# Fitting a nanobody to a charged strand surface on a Mytilus CS domain

This site on the CS domain-containing protein from Mytilus poses a mixed chemical problem. Its strands display isoleucines and a tyrosine among glutamates and lysines, with loops alongside. A binder has to cover the greasy parts without leaving the neighboring charges cut off from water and unpartnered.

Target sequence: MAEKEEYTIPDAITEEISSKIVETYISIPGLEVKWKIPGIGTAELKNNCSVTPTFNTESLEVVAVVKKDNGVEHKYKYTVQKLPGEIIPSECSTKFKDDQITIVLKKANQSSWEVLLQRGLEQAK

Starting nanobody: QLQLVESGGGLVQAGGSMRLSCAASRNIPRGFVGWHRQAPGKQRELVAKITPFKTDYADSVKGRFTISRDNTKNTVYLQMNSLKVEDTAVYYCAADSTLDDREYWGQGTQVTVSS

Predicted structure:
């Protein structure tokens, strides 16, 4: 019996950065990070947030949980069941900024995803 | 290697306008890019940033400053209107690059607002 939880599907934007790298930005309102220098940069999550990525050869899932000041948890799940091509899971990662997660995908093959990404990852086959 | 070079700074009278440019040596992905400033004796502060989803501004500049980018020129701009003496600072362009997991900063450009 599968466990049922309520998750919000976050807004997402995907960009092919190079022949090897694709980035997906997902909006996670309330995600908070610590900054080493105020402003631009990657940072660590504050204690009220958790992010759990899972990368597979042709799929991925990122779960984010944000605990608000009133104790309520806002849960987000971003899932791509079939990527446009293969990735190298051990070389993929997530990076954090306030209100945002960047998913960094390392492509296994250097073929372009640009045409397949015209409507985003969730609409690619 | 991403290189960032600011230009457009100088002396301007209060109430005036100035546009800063940040030229990048290659395309800046839609990740994070922004402008910071540091006044004498003060900490560097974020002024404006572009994210894939929105633009954000420090409260002190909202309604007066506009950040924008032109991807065909690999350039980020800061349009500064209704300038105040308090806007006097060195302005820095900054960007993240996930290709090498580094923060990149320009050398800075001085903006001086006289009354």
């Amino acid at each position: 019996m599968a466990e049922k939880e309520e998750y919000t599907i976050p807004d997402a934007i995907t960009e092919e950065i190079s022949s090897k790298i694709v980035e997906t930005y997902i909006s996670i309102p309330g995600l908070e990070v610590k900054w080493k220098i105020p402003g631009i940069g990657t940072a660590e999550l504050k204690n009220n947030c958790s992010v759990t990525p899972t990368f597979n050869t042709e799929s991925l899932e990122v779960v984010a949980v944000v605990k608000k000041d009133n104790g309520v948890e806002h849960k987000y799940k971003y899932t791509v069941q079939k990527l446009p091509g293969e990735i190298i899971p051990s070389e993929c990662s997530t990076k954090f900024k306030d209100d945002q997660i960047t998913i960094v995908l390392k492509k296994a093959n250097q073929s372009s995803w640009e045409v397949l990404l015209q409507r985003g990852l969730e609409q690619a086959k | 290697q991403l290189q960032l070079v600011e230009s457009g700074g100088g002396l301007v009278q209060a109430g005036g306008s100035m546009r800063l440019s940040c030229a990048a040596s290659r395309n800046i992905p839609r990740g994070f890019v922004g402008w910071h400033r540091q006044a004498p004796g003060k900490q560097r502060e974020l002024v404006a940033k572009i994210t894939p989803f929105k633009t954000d501004y420090a409260d002190s500049v909202k309604g007066r400053f506009t950040i924008s980018r032109d991807n065909t020129k690999n350039t980020v701009y800061l349009q500064m209107n209704s300038l105040k003496v308090e806007d006097t600072a060195v302005y820095y362009c900054a960007a993240d690059s996930t290709l090498d997991d580094r923060e990149y900063w320009g050398q800075g450009t001085q903006v001086t607002v006289s009354s």

All structures and outcomes here come from computational predictions assessed at the interface, and none is measured. Numbering is sequential along each chain rather than by an antibody scheme, and residues belong to the binder unless marked as the target's.

At the start, CDR1 lies against target E15, I17 and Y25, while CDR2 sets F53 on a broad patch around target I13 and Y25. K54, D96 and D101 form salt bridges with target D99, K97 and K95, respectively. Each round mutates the parent sequence, meaning the best design so far.

## Round 1: P29->N + P52->T + T98->Y

Once these mutations are made, the binder is predicted to grip more loosely than the parent sequence does. N29 gives up the proline's contact with target I17, while T52 stays against target Y25 and adds a hydrogen bond to target Q100. In CDR3, T98 hydrogen-bonds to target E23 and touches target K95 and V104, but the bulkier Y98 lies on target I17 instead. The whole pose shifts, so no single mutation can be blamed.

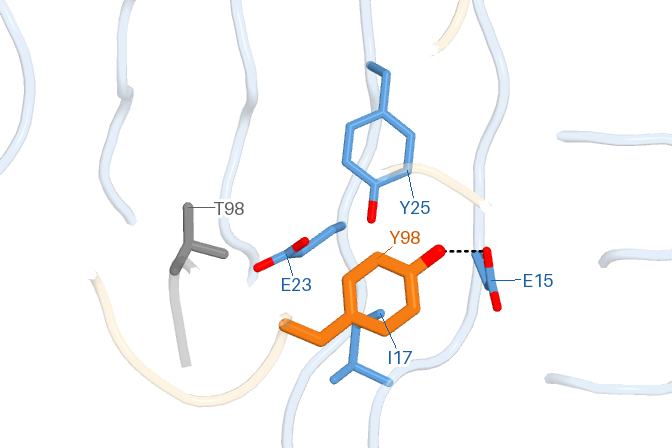
T98->Y near target E15, I17, E23 and Y25, with the old binder laid onto the new pose, the old side chain gray, the new one orange and target residues blue. The close-ups each come from a single predicted structure, whose polar contacts are dashed; the text follows the consensus of the predictions, so the two can differ.

## Round 2: V33->A + F53->M

This pair leaves the predicted hold looser than that of the parent sequence. Position 33 in CDR1 makes no consistent contact either way. M53 covers much of the phenylalanine's patch but misses target A12 and I26, and R30 loses its backbone hydrogen bond to target E15. A flexible chain may fill this patch less well than a flat ring.

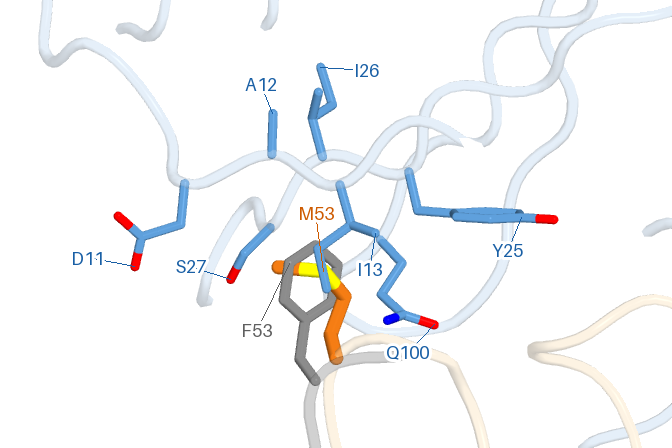
F53->M against target A12, I13, Y25 and I26.

## Round 3: F53->P + D101->A

With these mutations, predicted binding goes down sharply. The variant cannot be placed reliably on the target, so its contacts are unknown. It lacks both the large CDR2 ring and the CDR3 carboxylate that pairs with target K95, and either loss could matter.

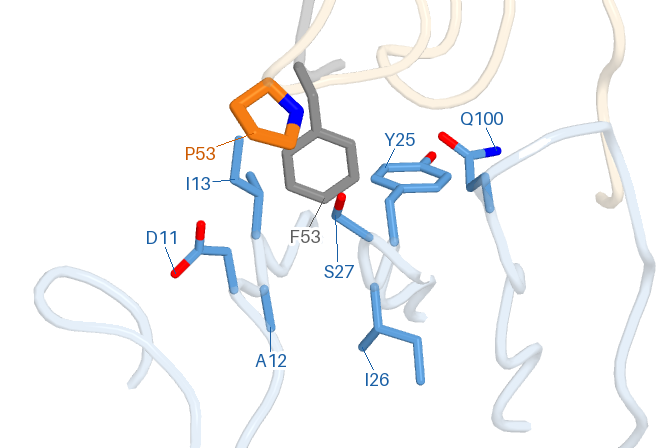
F53->P with target D11, I13, Y25 and Q100.

## Round 4: R30->I + G34->V

With both CDR1 mutations in place, the binder is expected to grip more tightly than the parent sequence. I30 keeps the packing and backbone hydrogen bond that arginine makes with target E15. V34 reaches target G39 and I40, where glycine has no lasting contact. Covering that nonpolar loop is a plausible source of the gain, though the two mutations are not separated. Both carry forward.

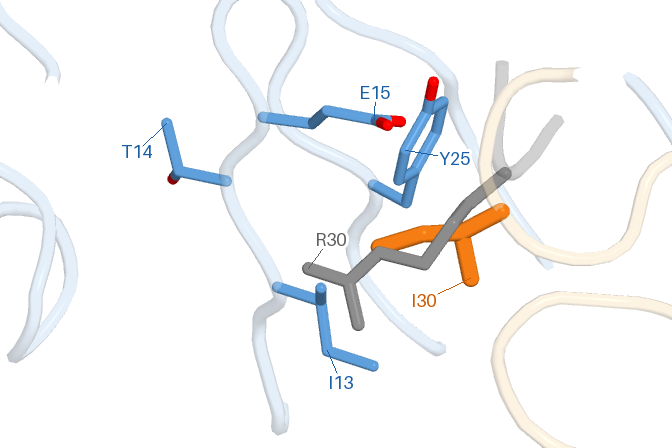
R30->I beside target I13, T14, E15 and Y25.

## Round 5: I30->L + G31->N + A95->W

These three leave the modelled hold tighter. L30 preserves the contacts with target E15. G31 has no persistent contact in this parent sequence, whereas N31 rests on target Y25 and hydrogen-bonds to target Q100 and T102. An amide can both donate and accept hydrogen bonds, which probably suits this polar spot. In CDR3, W95 only grazes target I40, as alanine does. All three join the parent sequence.

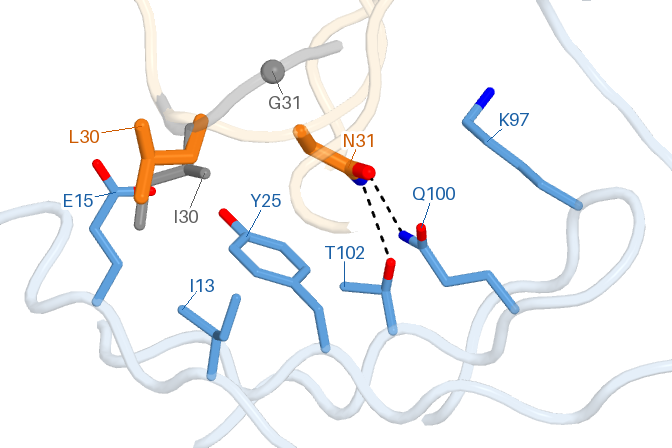
G31->N + I30->L near target E15, Y25, Q100 and T102, with the old binder laid onto the new pose.

## Round 6: L30->V + K49->I + E103->D

Computed binding falls steeply with this set. V30 loses both the packing and the backbone hydrogen bond to target E15, and I49 in CDR2 removes a positive charge that brushes target D98. In CDR3, D103 stays on target I40 and hydrogen-bonds to the backbone of target G41, which apparently does not offset the losses.

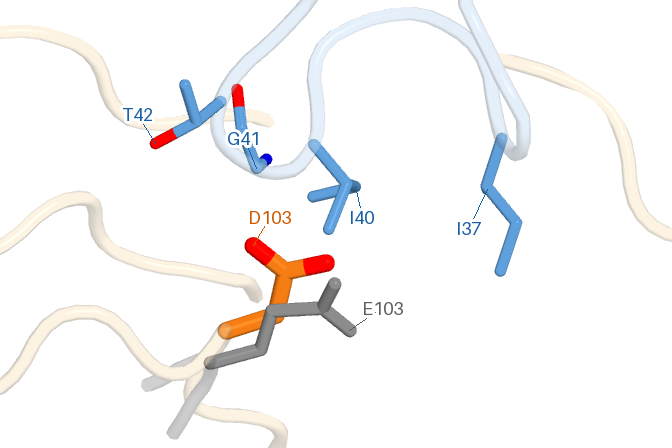
E103->D beside target I37, I40, G41 and T42.

## Round 7: N31->D + W95->A + E103->L

After these mutations, the binder is predicted to grip far more loosely. D31 hydrogen-bonds to target Y25, but it puts a negative charge near target E15 and E23, making repulsion a likely contributor. L30 also comes off target E15. A95 loses a marginal contact with target I40, and L103 only skims the target I40 and G41 surface that glutamate covers.

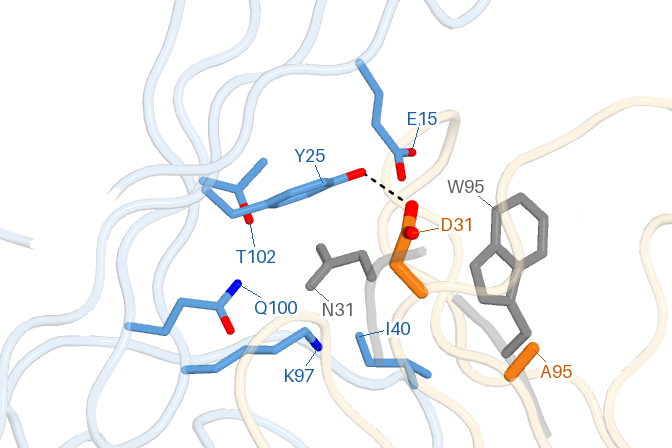
N31->D + W95->A with target E15, Y25, I40 and Q100.

## Round 8: L30->I + F32->L

This CDR1 pair leaves the expected hold much looser. F32 lies against target K97 and Q100, while L32 trades the latter for target I40. I30 disengages from target E15, and N31 loses its bond to target Q100. Isoleucine keeps the contacts at position 30 in round 4, so suspicion falls on the missing ring or on the combination.

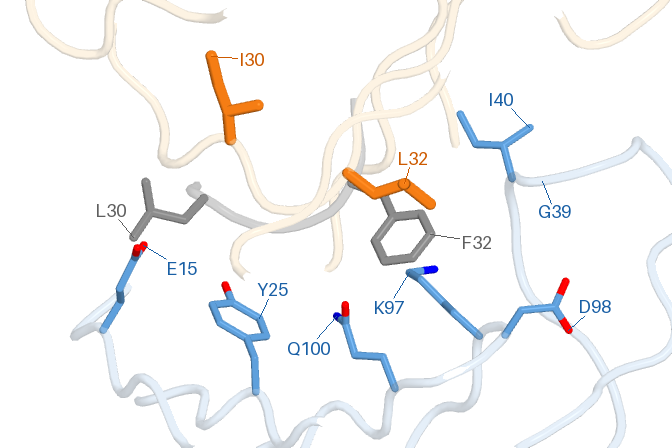
F32->L + L30->I among target E15, I40, K97 and Q100.

## Round 9: F53->M + A94->V

What happens to predicted binding here is a large drop. M53 loses target A12, while V94 in CDR3 makes fuller contact with target I40. These modest local changes hardly explain the size of the result. CDR1 is also disturbed, with L30 leaving target E15.

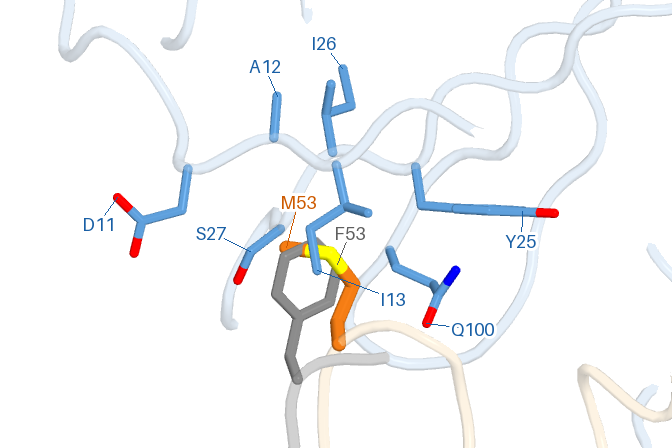
F53->M with target D11, A12, I13, Y25 and S27.

## Round 10: A94->V + D96->L

Once this CDR3 pair is introduced, the modelled grip is far weaker than that of the parent sequence. D96 sits against target I40 and G41 and pairs with target K97. Leucine is similar in shape but uncharged, and it keeps none of these contacts. V94 makes no lasting contact this time, and L30 again leaves target E15.

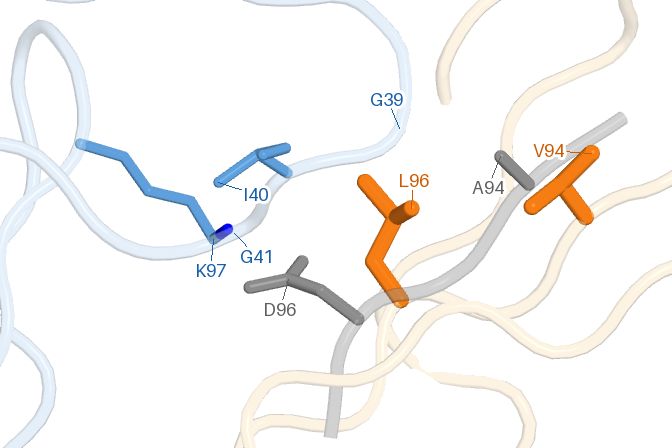
D96->L + A94->V near target G39, I40, G41 and K97.

## Round 11: V34->L + D96->A

These mutations leave the computed hold much looser. L34 loses valine's contact with target I40 despite being larger. A96 only brushes target K97, and L30's contacts with target E15 disappear. Together with round 10, this suggests that the salt bridge matters, although neither round isolates it.

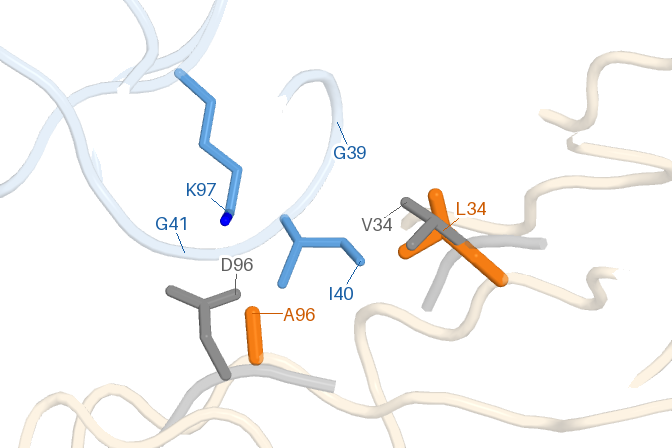
D96->A + V34->L near target G39, I40, G41 and K97.

## Round 12: P29->H + L30->R

Predicted binding goes up with this pair. H29 rests on target I17, as proline does. R30, the starting residue, keeps the backbone hydrogen bond to target E15 while adding a salt bridge to it and packing against target I13. Arginine's long hydrocarbon stem and charged tip seem well matched to these neighbors. N31 now bonds to target E23 and Y25 instead of target Q100, and F32 reaches target W35, though T98 loses its bond to target E23. Both mutations carry forward.

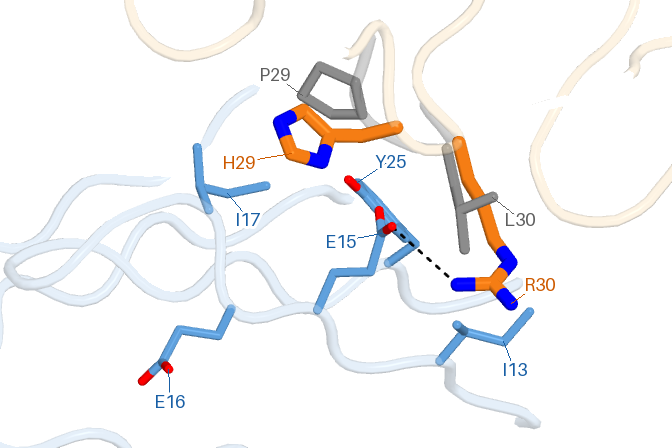
L30->R + P29->H beside target I13, E15, E16 and I17.

## Round 13: N31->P + D96->E + E103->L

With these three made, the binder is expected to grip far more loosely. P31 touches target Y25 but cannot replace asparagine's hydrogen bonds. R30 loses its backbone bond to target E15, perhaps because proline constrains the loop. L103 keeps target I40 but loses target G41. E96 preserves aspartate's contacts, including the salt bridge, so it is the least obvious suspect.

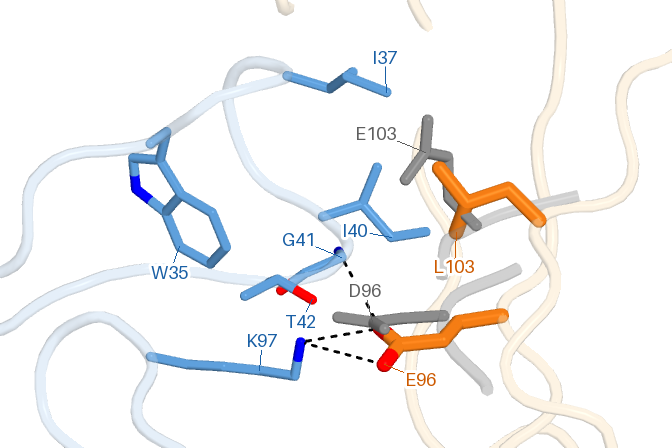
D96->E + E103->L with target W35, I40, G41 and K97.

## Round 14: R30->Y + W95->Y

The two tyrosines leave the predicted hold looser. Y30 retains the packing and backbone bond to target E15, but gives up the salt bridge and the contact with target I13. Y95 remains at the fringe of target I40. The lost charge pair is a reasonable explanation, though F32 and E103 each lose a contact too.

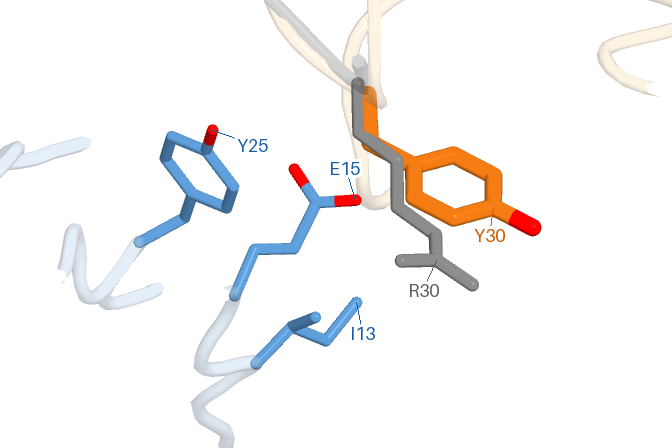
R30->Y against target I13, E15 and Y25.

## Round 15: H29->L + P52->L

Modelled binding goes down a long way with these two leucines. L29 loses target I17, and L52 keeps target Y25 but not target Q100. The hydrogen bonds from R30 and N31 to target E15, E23 and Y25 also vanish, suggesting that CDR1 no longer seats as before.

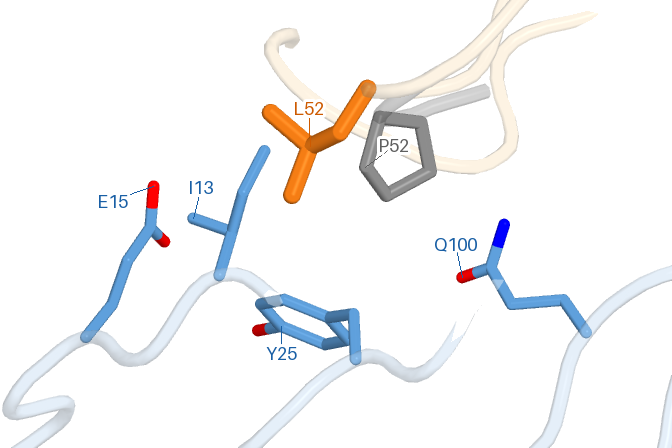
P52->L near target I13, E15, Y25 and Q100.

## Round 16: P52->V + A94->Y + L99->G

Once these mutations are made, the predicted grip is much weaker. V52 exchanges target Q100 for target I13, and Y94 covers target I40 while bonding to the backbone of target G41. In CDR3, G99 gains a backbone bond to target E23 but gives up leucine's packing on target I21. Meanwhile, N31 loses target E23, and F32 loses target W35 and Q100. The new contacts apparently cannot repay those losses.

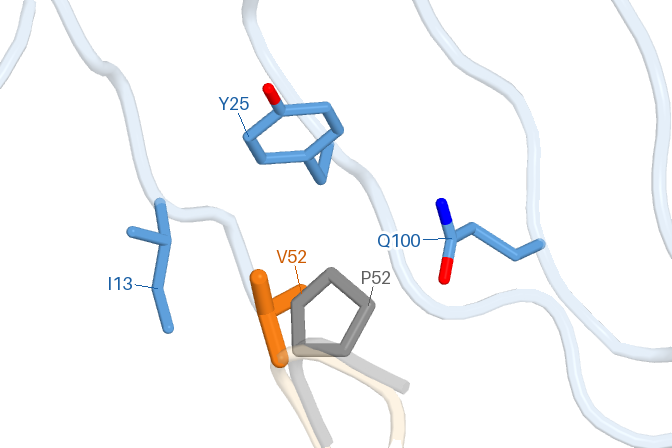
P52->V beside target I13, Y25 and Q100.

## What this target wants from a binder

The best design is the round 12 variant, predicted to bind far better than the start. Its net mutations are P29->H + G31->N + G34->V + A95->W, and its modelled interface is a confident one.

Final sequence: QLQLVESGGGLVQAGGSMRLSCAASRNIHRNFVVWHRQAPGKQRELVAKITPFKTDYADSVKGRFTISRDNTKNTVYLQMNSLKVEDTAVYYCAWDSTLDDREYWGQGTQVTVSS

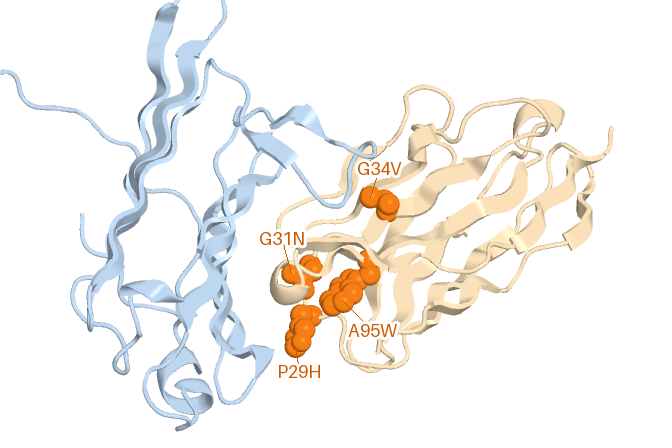
The final complex, with the target pale blue, the binder pale orange and side chains that differ from the start shown as orange spheres.

Every round combines mutations, so preferences at single positions are inferences. In CDR1, the predictions favor arginine at 30 against target I13 and E15, a neutral amide at 31, an aromatic ring at 32 and a compact valine at 34 on target I40. The backbone bond from position 30 to target E15 survives in every improved variant and disappears in most poorer ones.

In CDR2, they favor proline at 52 and phenylalanine at 53 around target Y25, with K49 and K54 pairing with target D98 and D99. In CDR3, they favor acids at 96 and 101 opposite target K97 and K95, L99 on target I21, and E103 along target I40 and G41. Framework residues H36, L46 and W105 help cover that same target loop. W95 makes so little contact that its benefit is uncertain.

The predictions argue against an acid or proline at 31, removing the rings at 32 or 53, and stripping charges from the salt bridges. Extra hydrophobic contact is no reliable gain here, especially when it comes with the loss of CDR1's hydrogen bonds.